How does a small protein hold on to a surface that offers few charges to pair with? The site here, on a winged helix-turn-helix transcriptional regulator from Chloroflexota, is mostly helical and largely nonpolar, with a scattering of polar side chains. A binder has to cover the greasy parts closely without stranding its own polar groups away from water.

The target sequence is: MRVISTIQFGKALADETRQKIMALCCCQQLSVSAIAEALGVSQPTISHHLKILKSAGLVRAEREGREVFYTLNQELLAQACCNVAESFAPDHRVSLVE

The starting binder, 84 residues long, is: DDEDRFTEKDLRGVMKFFLYMFKKHGLGIDTKALNAKIDAATSYEEFMEVYEAIAKAVGAQKNASETPRRYLLAMKGFIELWNQ

Predicted complex (target, then binder):
């Protein structure tokens, strides 16, 4: 996994289409064609977003035969969120969650 | 350059993502109202008010999971990143 900036990580999360992709891939693995069909978006557009998500560590890609399947990498999402907090809000204790 | 800058639009997107994740974790949060507040905020003070409203809504839920807490801390971190 390549280290990316907090800005790049935030931008990867911020896009509405990428959020829909992550929601689909959260509990199942899906190919580009399956994601494109579910969202009504072209396969090239989905492939572009998946490249961004993969570079951010947010999805895993697994080859199965001639197809590549994607799933959300929930563990790395949680760790990256902790890293953001440590970098930019280290001394702030504005949590109301007990 | 926009690619090297964390913009107000980026911040709104990230905050909406974390609201969705709270709903996905089964929290009974009114995401529609909070999404509208995110869209309306334009200053550091306004974004922090929205953050505090979200944090209060999350804290009102009986949830022992640490994942929503990590998302709250990250949300605050992105507001600070944007504001620096």
């Amino acid at each position: 996994m390549r280290v990316i900036s907090t800005i790049q990580f935030g931008k990867a999360l911020a896009d509405e289409t990428r959020q829909k992709i992550m929601a689909l891939c959260c509990c199942q693995q899906l190919s580009v064609s399956a994601i494109a069909e579910a969202l009504g978006v072209s396969q090239p557009t989905i492939s572009h977003h998946l490249k961004i998500l993969k570079s951010a560590g947010l999805v895993r890609a697994e080859r199965e035969g001639r197809e590549v399947f994607y799933t959300l990498n929930q563990e790395l999402l949680a760790q990256a969120c902790c890293n953001v907090a440590e970098s930019f809000a280290p001394d702030h204790r504005v949590s109301l969650v007990e | 350059d926009d690619e090297d800058r964390f913009t107000e639009k980026d911040l709104r997107g990230v905050m909406k993502f974390f609201l969705y994740m709270f709903k996905k974790h089964g929290l009974g949060i009114d995401t529609k109202a909070l999404n509208a507040k995110i869209d309306a905020a334009t200053s550091y003070e306004e974004f922090m008010e929205v953050y505090e409203a979200i944090a209060k809504a999350v804290g009102a839920q009986k949830n022992a999971s640490e994942t929503p807490r990590r998302y709250l801390l990250a949300m605050k971190g992105f507001i600070e990143l944007w504001n620096q």

All structures and binding effects here are computed, and however plausible, none has been measured. Each candidate is made from the best design so far, the parent, and compared with it. Residues belong to the binder unless marked as the target's.

What happens if we combine D2N and Y51H? Asp2, in the opening loop, makes a backbone hydrogen bond with target Lys11, while Tyr51 in helix 3 has no lasting contact with the target. Predicted affinity stays about level, and the parent is kept. Asn2 only grazes that lysine and His51 makes no stable contact, so the lost hydrogen bond seems to matter little in this pairing.

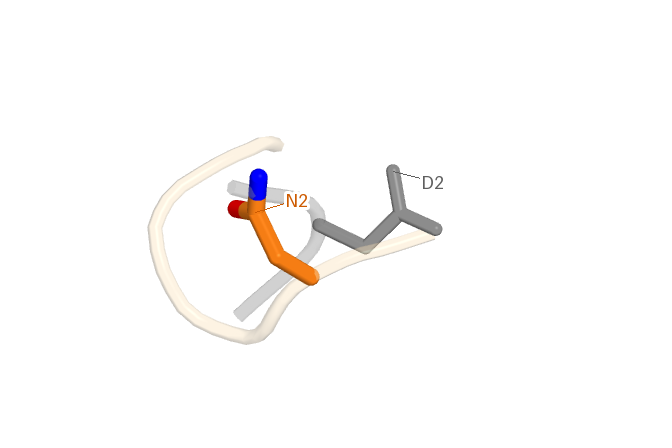
D2N, with the old side chain gray and the new one orange; target residues, blue in these close-ups, are too distant to appear here. The close-ups each come from a single predicted structure, whose polar contacts are dashed; only those that persist from model to model count as bonds in the text.

What does K76R do in helix 4? Lys76 lies against target Ala89 and His92 and hydrogen bonds to the histidine. Computed binding hardly moves, so lysine stays. Arginine reproduces these contacts, suggesting that either long, basic side chain can serve.

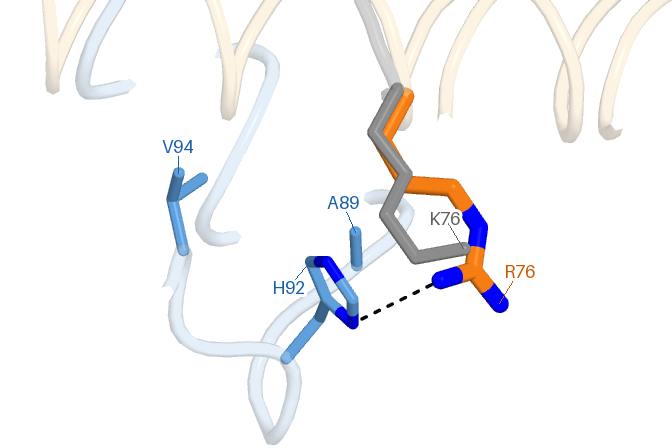
K76R beside target Ala89, His92 and Val94.

How about K24L together with L73A? Lys24 in helix 1 rests on target Cys26, and Leu73 in helix 4 just brushes target Ala85. Predicted affinity rises, and this candidate becomes the parent. Ala73 now sits against target His92, while Leu24 has no consistent partner. The smaller residue at 73 may let the histidine approach, but we cannot divide the credit from this result.

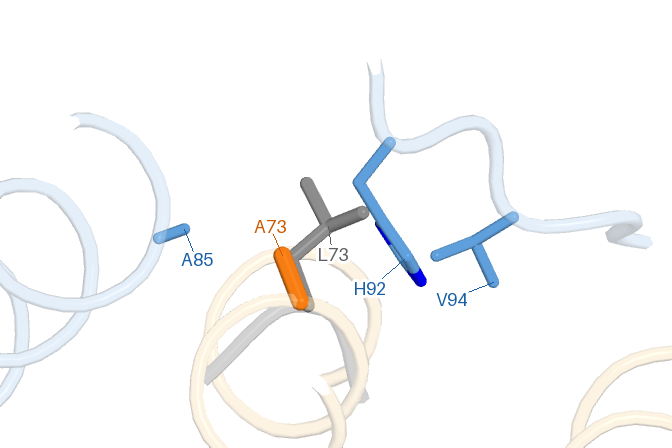
L73A with target Ala85, His92 and Val94.

Suppose we make F18M, G59V, A73R and F78N at once? Phe18 touches target Cys81, Gly59 has no regular partner, and Ala73 meets target His92. Phe78 nestles among target Thr6, Phe9, Gly10, Leu13 and Val84. Computed binding goes down sharply, and the set is discarded. Arg73 still reaches the histidine and Val59 makes no contact, but Met18 and Asn78 only skim the target. Replacing a large ring with a small amide in the nonpolar patch around position 78 is the likeliest cause, though it is not tested alone.

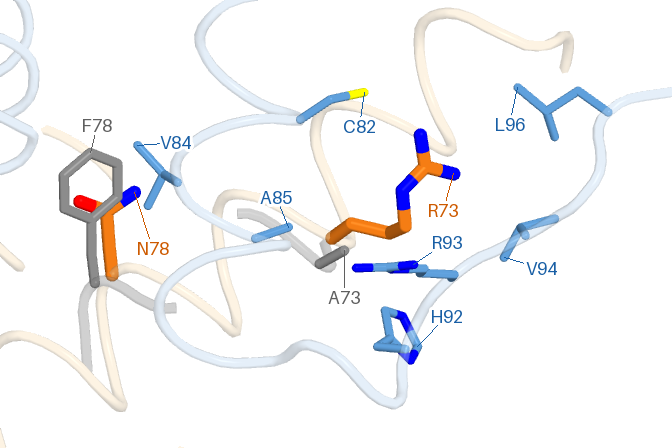
A73R and F78N, with target residues including Val84, Ala85 and His92.

How does K76R fare on the current parent? Here Lys76 again lies against target Ala89 and His92. There is no appreciable change in predicted affinity, and the parent stands. Arg76 keeps only the alanine contact, Tyr51 loses a hydrogen bond it had formed to target His92, and Leu24 picks up target Cys26. Either these shifts offset each other or each is worth little.

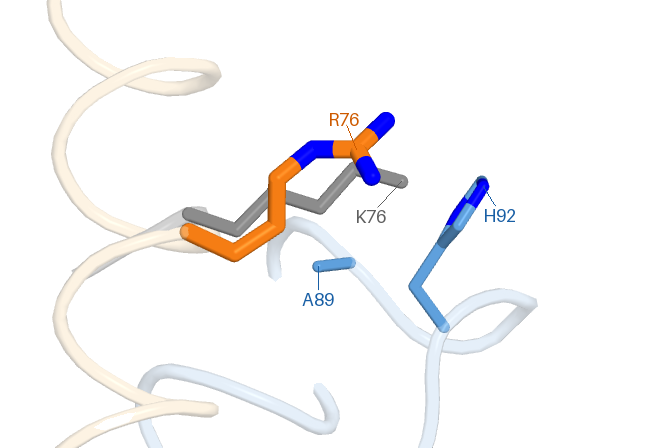
K76R next to target Ala89 and His92.

What about E3F, which puts an aromatic ring in the opening loop? Glu3 makes only glancing contact with target Ile7 and Lys11. Computed binding is much the same, and the mutation is left behind. Phe3 is just as loosely engaged, and a hydrophobic group presumably earns little unless it is buried.

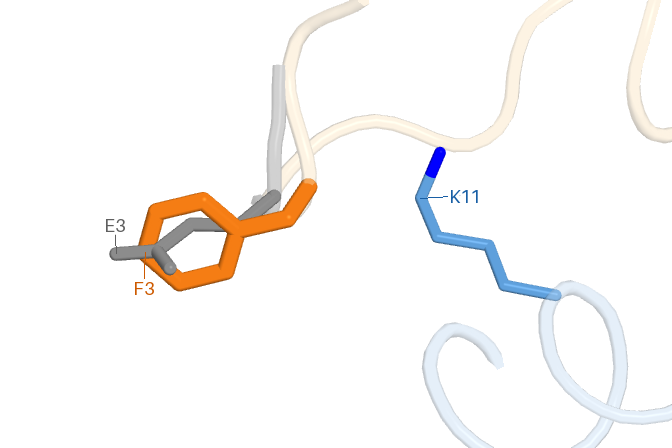
E3F near target Lys11.

What difference does one hydroxyl make, in F18Y? Phe18 reaches from helix 1 to target Cys81. Predicted affinity falls, so phenylalanine remains. Tyr18 leans on target Leu13 instead, and both Tyr51 and Lys76 lose touch with target His92. The hydroxyl may be awkward to accommodate in these nonpolar surroundings, pushing the ring out of position.

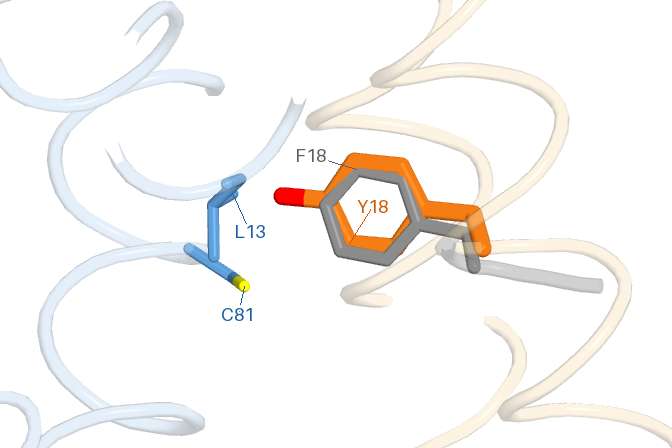
F18Y with target Leu13 and Cys81.

And if we remove a methyl group, with A74G? Ala74 in helix 4 presses on target Cys81. Computed binding goes up, giving us a new parent. Gly74 only lightly touches target Cys81, Val84 and Ala85, but contacts appear elsewhere: Leu24 meets target Cys26, Arg70 reaches target Ala78, and His25 hydrogen bonds to target Gln74. Glycine usually costs a helix some stability, yet here it may let the two surfaces settle together.

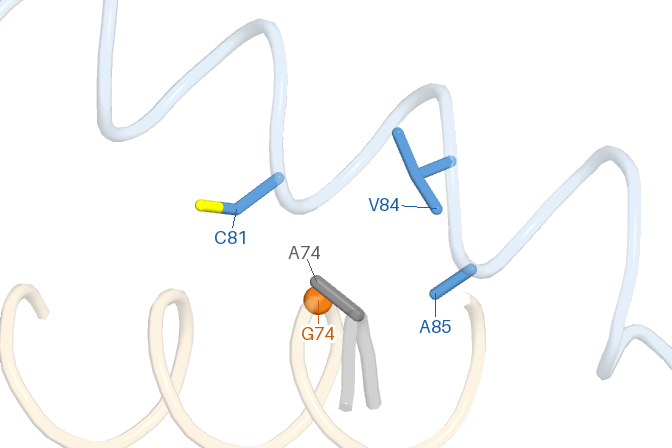
A74G facing target Cys81, Val84 and Ala85.

What follows from shortening a nearby side chain, with R70A? Arg70 stretches across target Ala78 and Cys82. Predicted affinity holds roughly steady, and the parent is unchanged. Ala70 keeps the first contact and gives up the second, so the arginine's reach and charge appear dispensable.

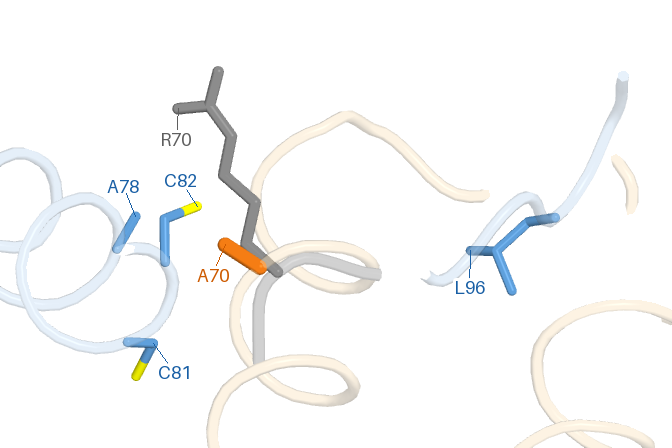
R70A with target Ala78, Cys81, Cys82 and Leu96.

What if R70A comes with E3P, D4N and H25Q? Arg70 has the contacts just described, Glu3 and Asp4 graze target Ile7, Glu3 also brushes target Lys11, and His25 bonds to target Gln74. This time predicted affinity rises, and all four mutations are carried forward.

Pro3 and Asn4 touch the target only faintly, Gln25 loses the hydrogen bond, and Ala70 stays on target Ala78. Elsewhere Tyr20 gains target Gln19 and Arg69 gains target Leu96, while Leu24 and Tyr71 each lose a contact. Since R70A alone was neutral, the other mutations probably contribute, but the contacts do not show how.

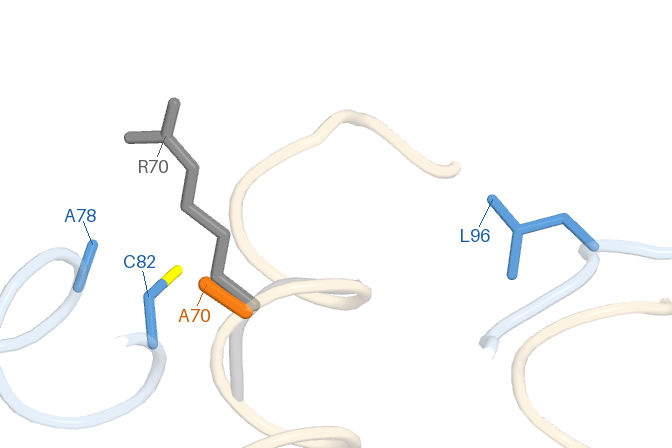
R70A with target Ala78, Cys82 and Leu96.

How does helix 4 respond to the added bulk of G77V and E80W? Gly77 lightly touches target Val84, Ala85, Phe88 and Ala89, and Glu80 lies on target Phe88. Computed binding goes down steeply, and neither mutation is kept. Val77 now presses on target Val84, Ala85 and Phe88, and Trp80 retains the phenylalanine. However, Ala73 loses target His92, Tyr20 loses target Gln19, and Asp2 loses its hydrogen bond. The extra volume may wedge the helices apart, though either mutation could be responsible.

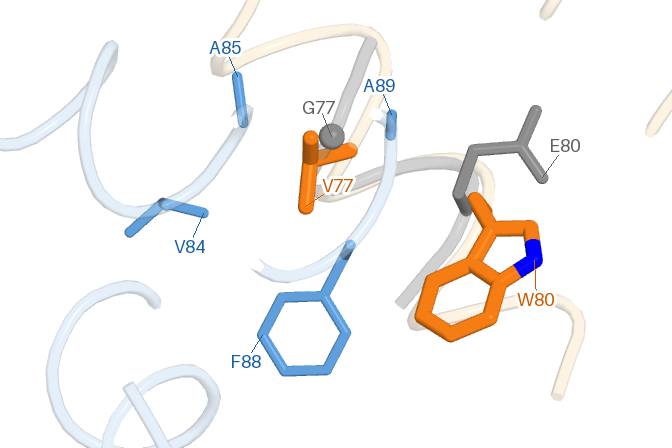
G77V and E80W against target Val84, Ala85, Phe88 and Ala89.

Where do F6Y, L24F, K76R and F78E take us together? Phe6 covers target Ile7 and Gly10, Leu24 touches target Ala23, Lys76 meets target Ala89 and His92, and Phe78 fills its nonpolar patch. The result is a large fall in predicted affinity, so the parent stays. Tyr6 loses the isoleucine, Arg76 loses the histidine, Phe24 adds target Cys26, and Glu78 holds only target Val84. A carboxylate is costly to bury, and suspicion again falls on a polar residue at 78, although its companions may share the blame.

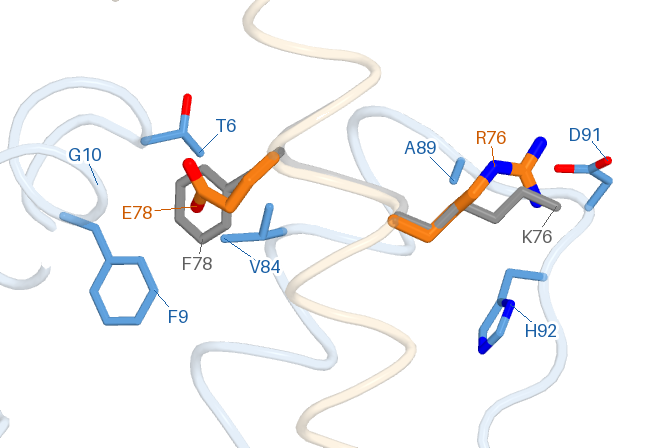
F78E and K76R, with target residues including Phe9, Val84, Ala89 and His92.

What comes of D10S, near the start of helix 1? Asp10 lies against target Lys11 and forms a salt bridge with it. Computed binding goes down, and we keep the aspartate. Ser10 still hydrogen bonds to the lysine, but a neutral hydroxyl apparently cannot replace the charge pairing. Tyr20 and Arg69 also lose contacts.

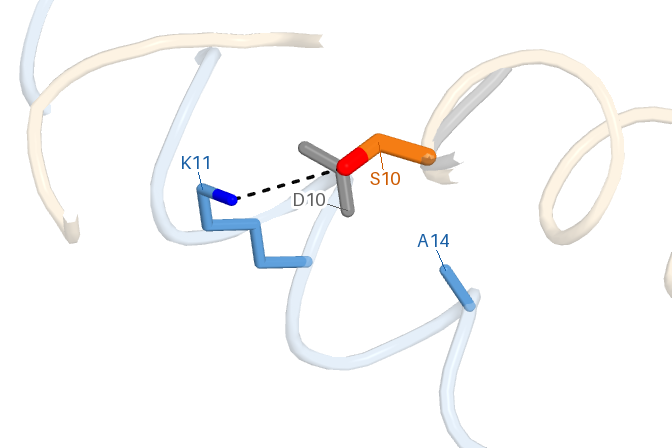
D10S beside target Lys11 and Ala14.

What if L24K restores the original lysine? In this parent, Leu24 rests on target Ala23. Predicted affinity falls, and leucine is retained. Lys24 shifts to target Cys26, and Tyr20 lets go of target Gln19. This uncharged edge seems to suit leucine better than lysine, which suggests that K24L contributed to the earlier gain.

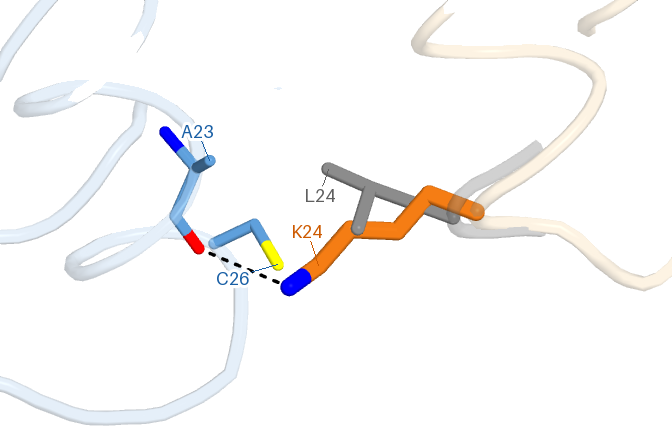
L24K with target Ala23 and Cys26.

One helical turn away, what does Y20I do? Tyr20 spans target Gln19 and Ala23. Up goes computed binding, and this candidate takes over as the parent. Ile20 keeps only the glutamine, but Met21 now reaches target Leu72 and Leu24 regains target Cys26. The more compact side chain probably lets its neighbors on helix 1 fit more closely.

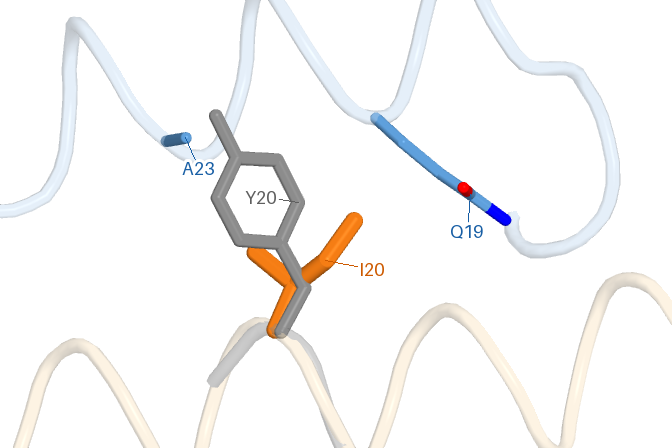
Y20I with target Gln19 and Ala23.

What should we expect from P3V, F17H, A70I and E80D combined? Pro3 skims target Ile7, Gln8 and Lys11, while Phe17 sits among target Leu13, Gln19, Met22 and Leu77. Ala70 touches target Ala78, and Glu80 touches target Phe88. Predicted affinity falls, and the set is dropped.

Val3 gains a backbone hydrogen bond to target Gln8, Ile70 adds target Cys82, and Asp80 keeps its partner. But His17 no longer reaches target Leu77, Met21 loses target Leu72, and Asp1 loses a salt bridge to target Lys11. A smaller, more polar ring at 17 is a plausible cause, though not an isolated one.

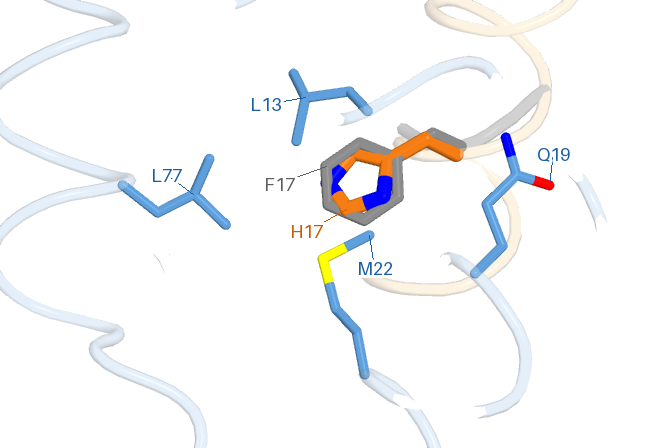
F17H among target Leu13, Gln19, Met22 and Leu77.

What happens when R5N and R69G remove two positive charges? Arg5 hydrogen bonds to target Lys11 through the backbone, and Arg69 has no persistent contact in this parent. Computed binding is essentially unchanged, and so is the parent. Asn5 preserves the bond, as a backbone interaction readily allows, and Gly69 likewise makes no stable contact.

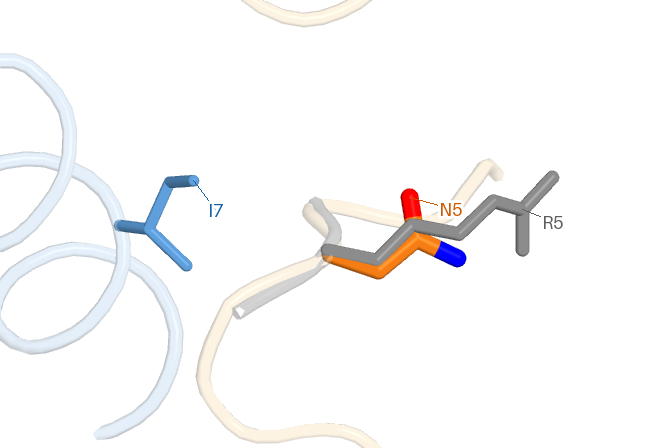
R5N near target Ile7.

And what does F6P do to the opening loop? Phe6 lays its ring over target Ile7 and Gly10. Predicted affinity falls a long way, and the mutation is rejected. Pro6 keeps the isoleucine but leaves the glycine uncovered. A glycine exposes a flat stretch of helix that suits an aromatic ring, and proline probably lacks the reach while also constraining the loop.

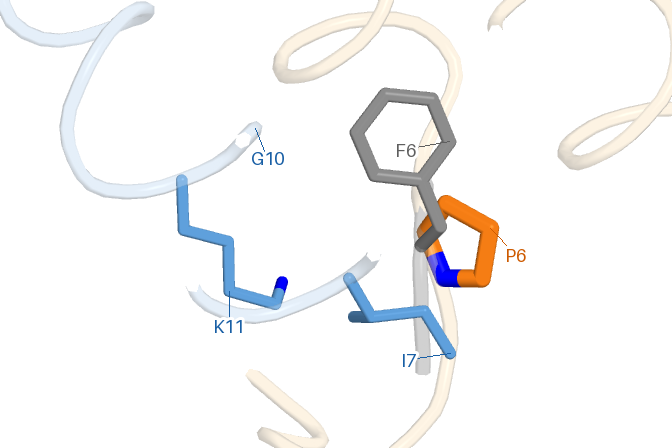
F6P with target Ile7, Gly10 and Lys11.

The best design overall is therefore the Y20I candidate, whose predicted affinity is far above that of the starting binder and whose modelled interface is confident. It carries E3P, D4N, Y20I, K24L, H25Q, R70A, L73A and A74G.

Its sequence is: DDPNRFTEKDLRGVMKFFLIMFKLQGLGIDTKALNAKIDAATSYEEFMEVYEAIAKAVGAQKNASETPRAYLAGMKGFIELWNQ

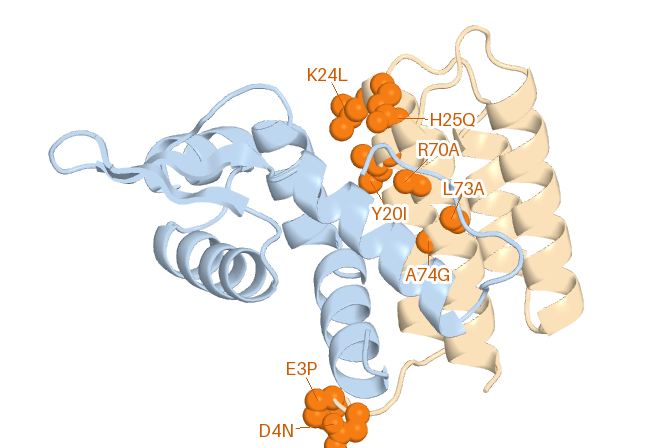
The final complex, with the target pale blue, the binder pale orange and the side chains that differ from the start as orange spheres.

So what does this target want? The predictions favor a nonpolar core built on phenylalanines: Phe6 over target Ile7 and Gly10, Phe18 on target Cys81, Phe17 beside target Leu13, Met22 and Leu77, and Phe78 in the patch from target Thr6 to Leu13 and Val84. Single mutations support the first two, whereas the evidence for the others comes from combinations. Tyr71 and Leu81 extend this core but were never varied. At the edges, the predictions favor an acid at 10 to pair with target Lys11, and aliphatic side chains at 20 and 24.

Where helix 4 approaches the target, small residues are favored: glycine at 74 and, less certainly, alanine at 73 and glycine at 77. Position 76 accepts lysine or arginine, and positions 3, 5, 69 and 70 appear tolerant. The changes to avoid, by these predictions, are polar groups in the aromatic core, proline at 6, lysine at 24, loss of the charge at 10, and added bulk at 77 and 80 together.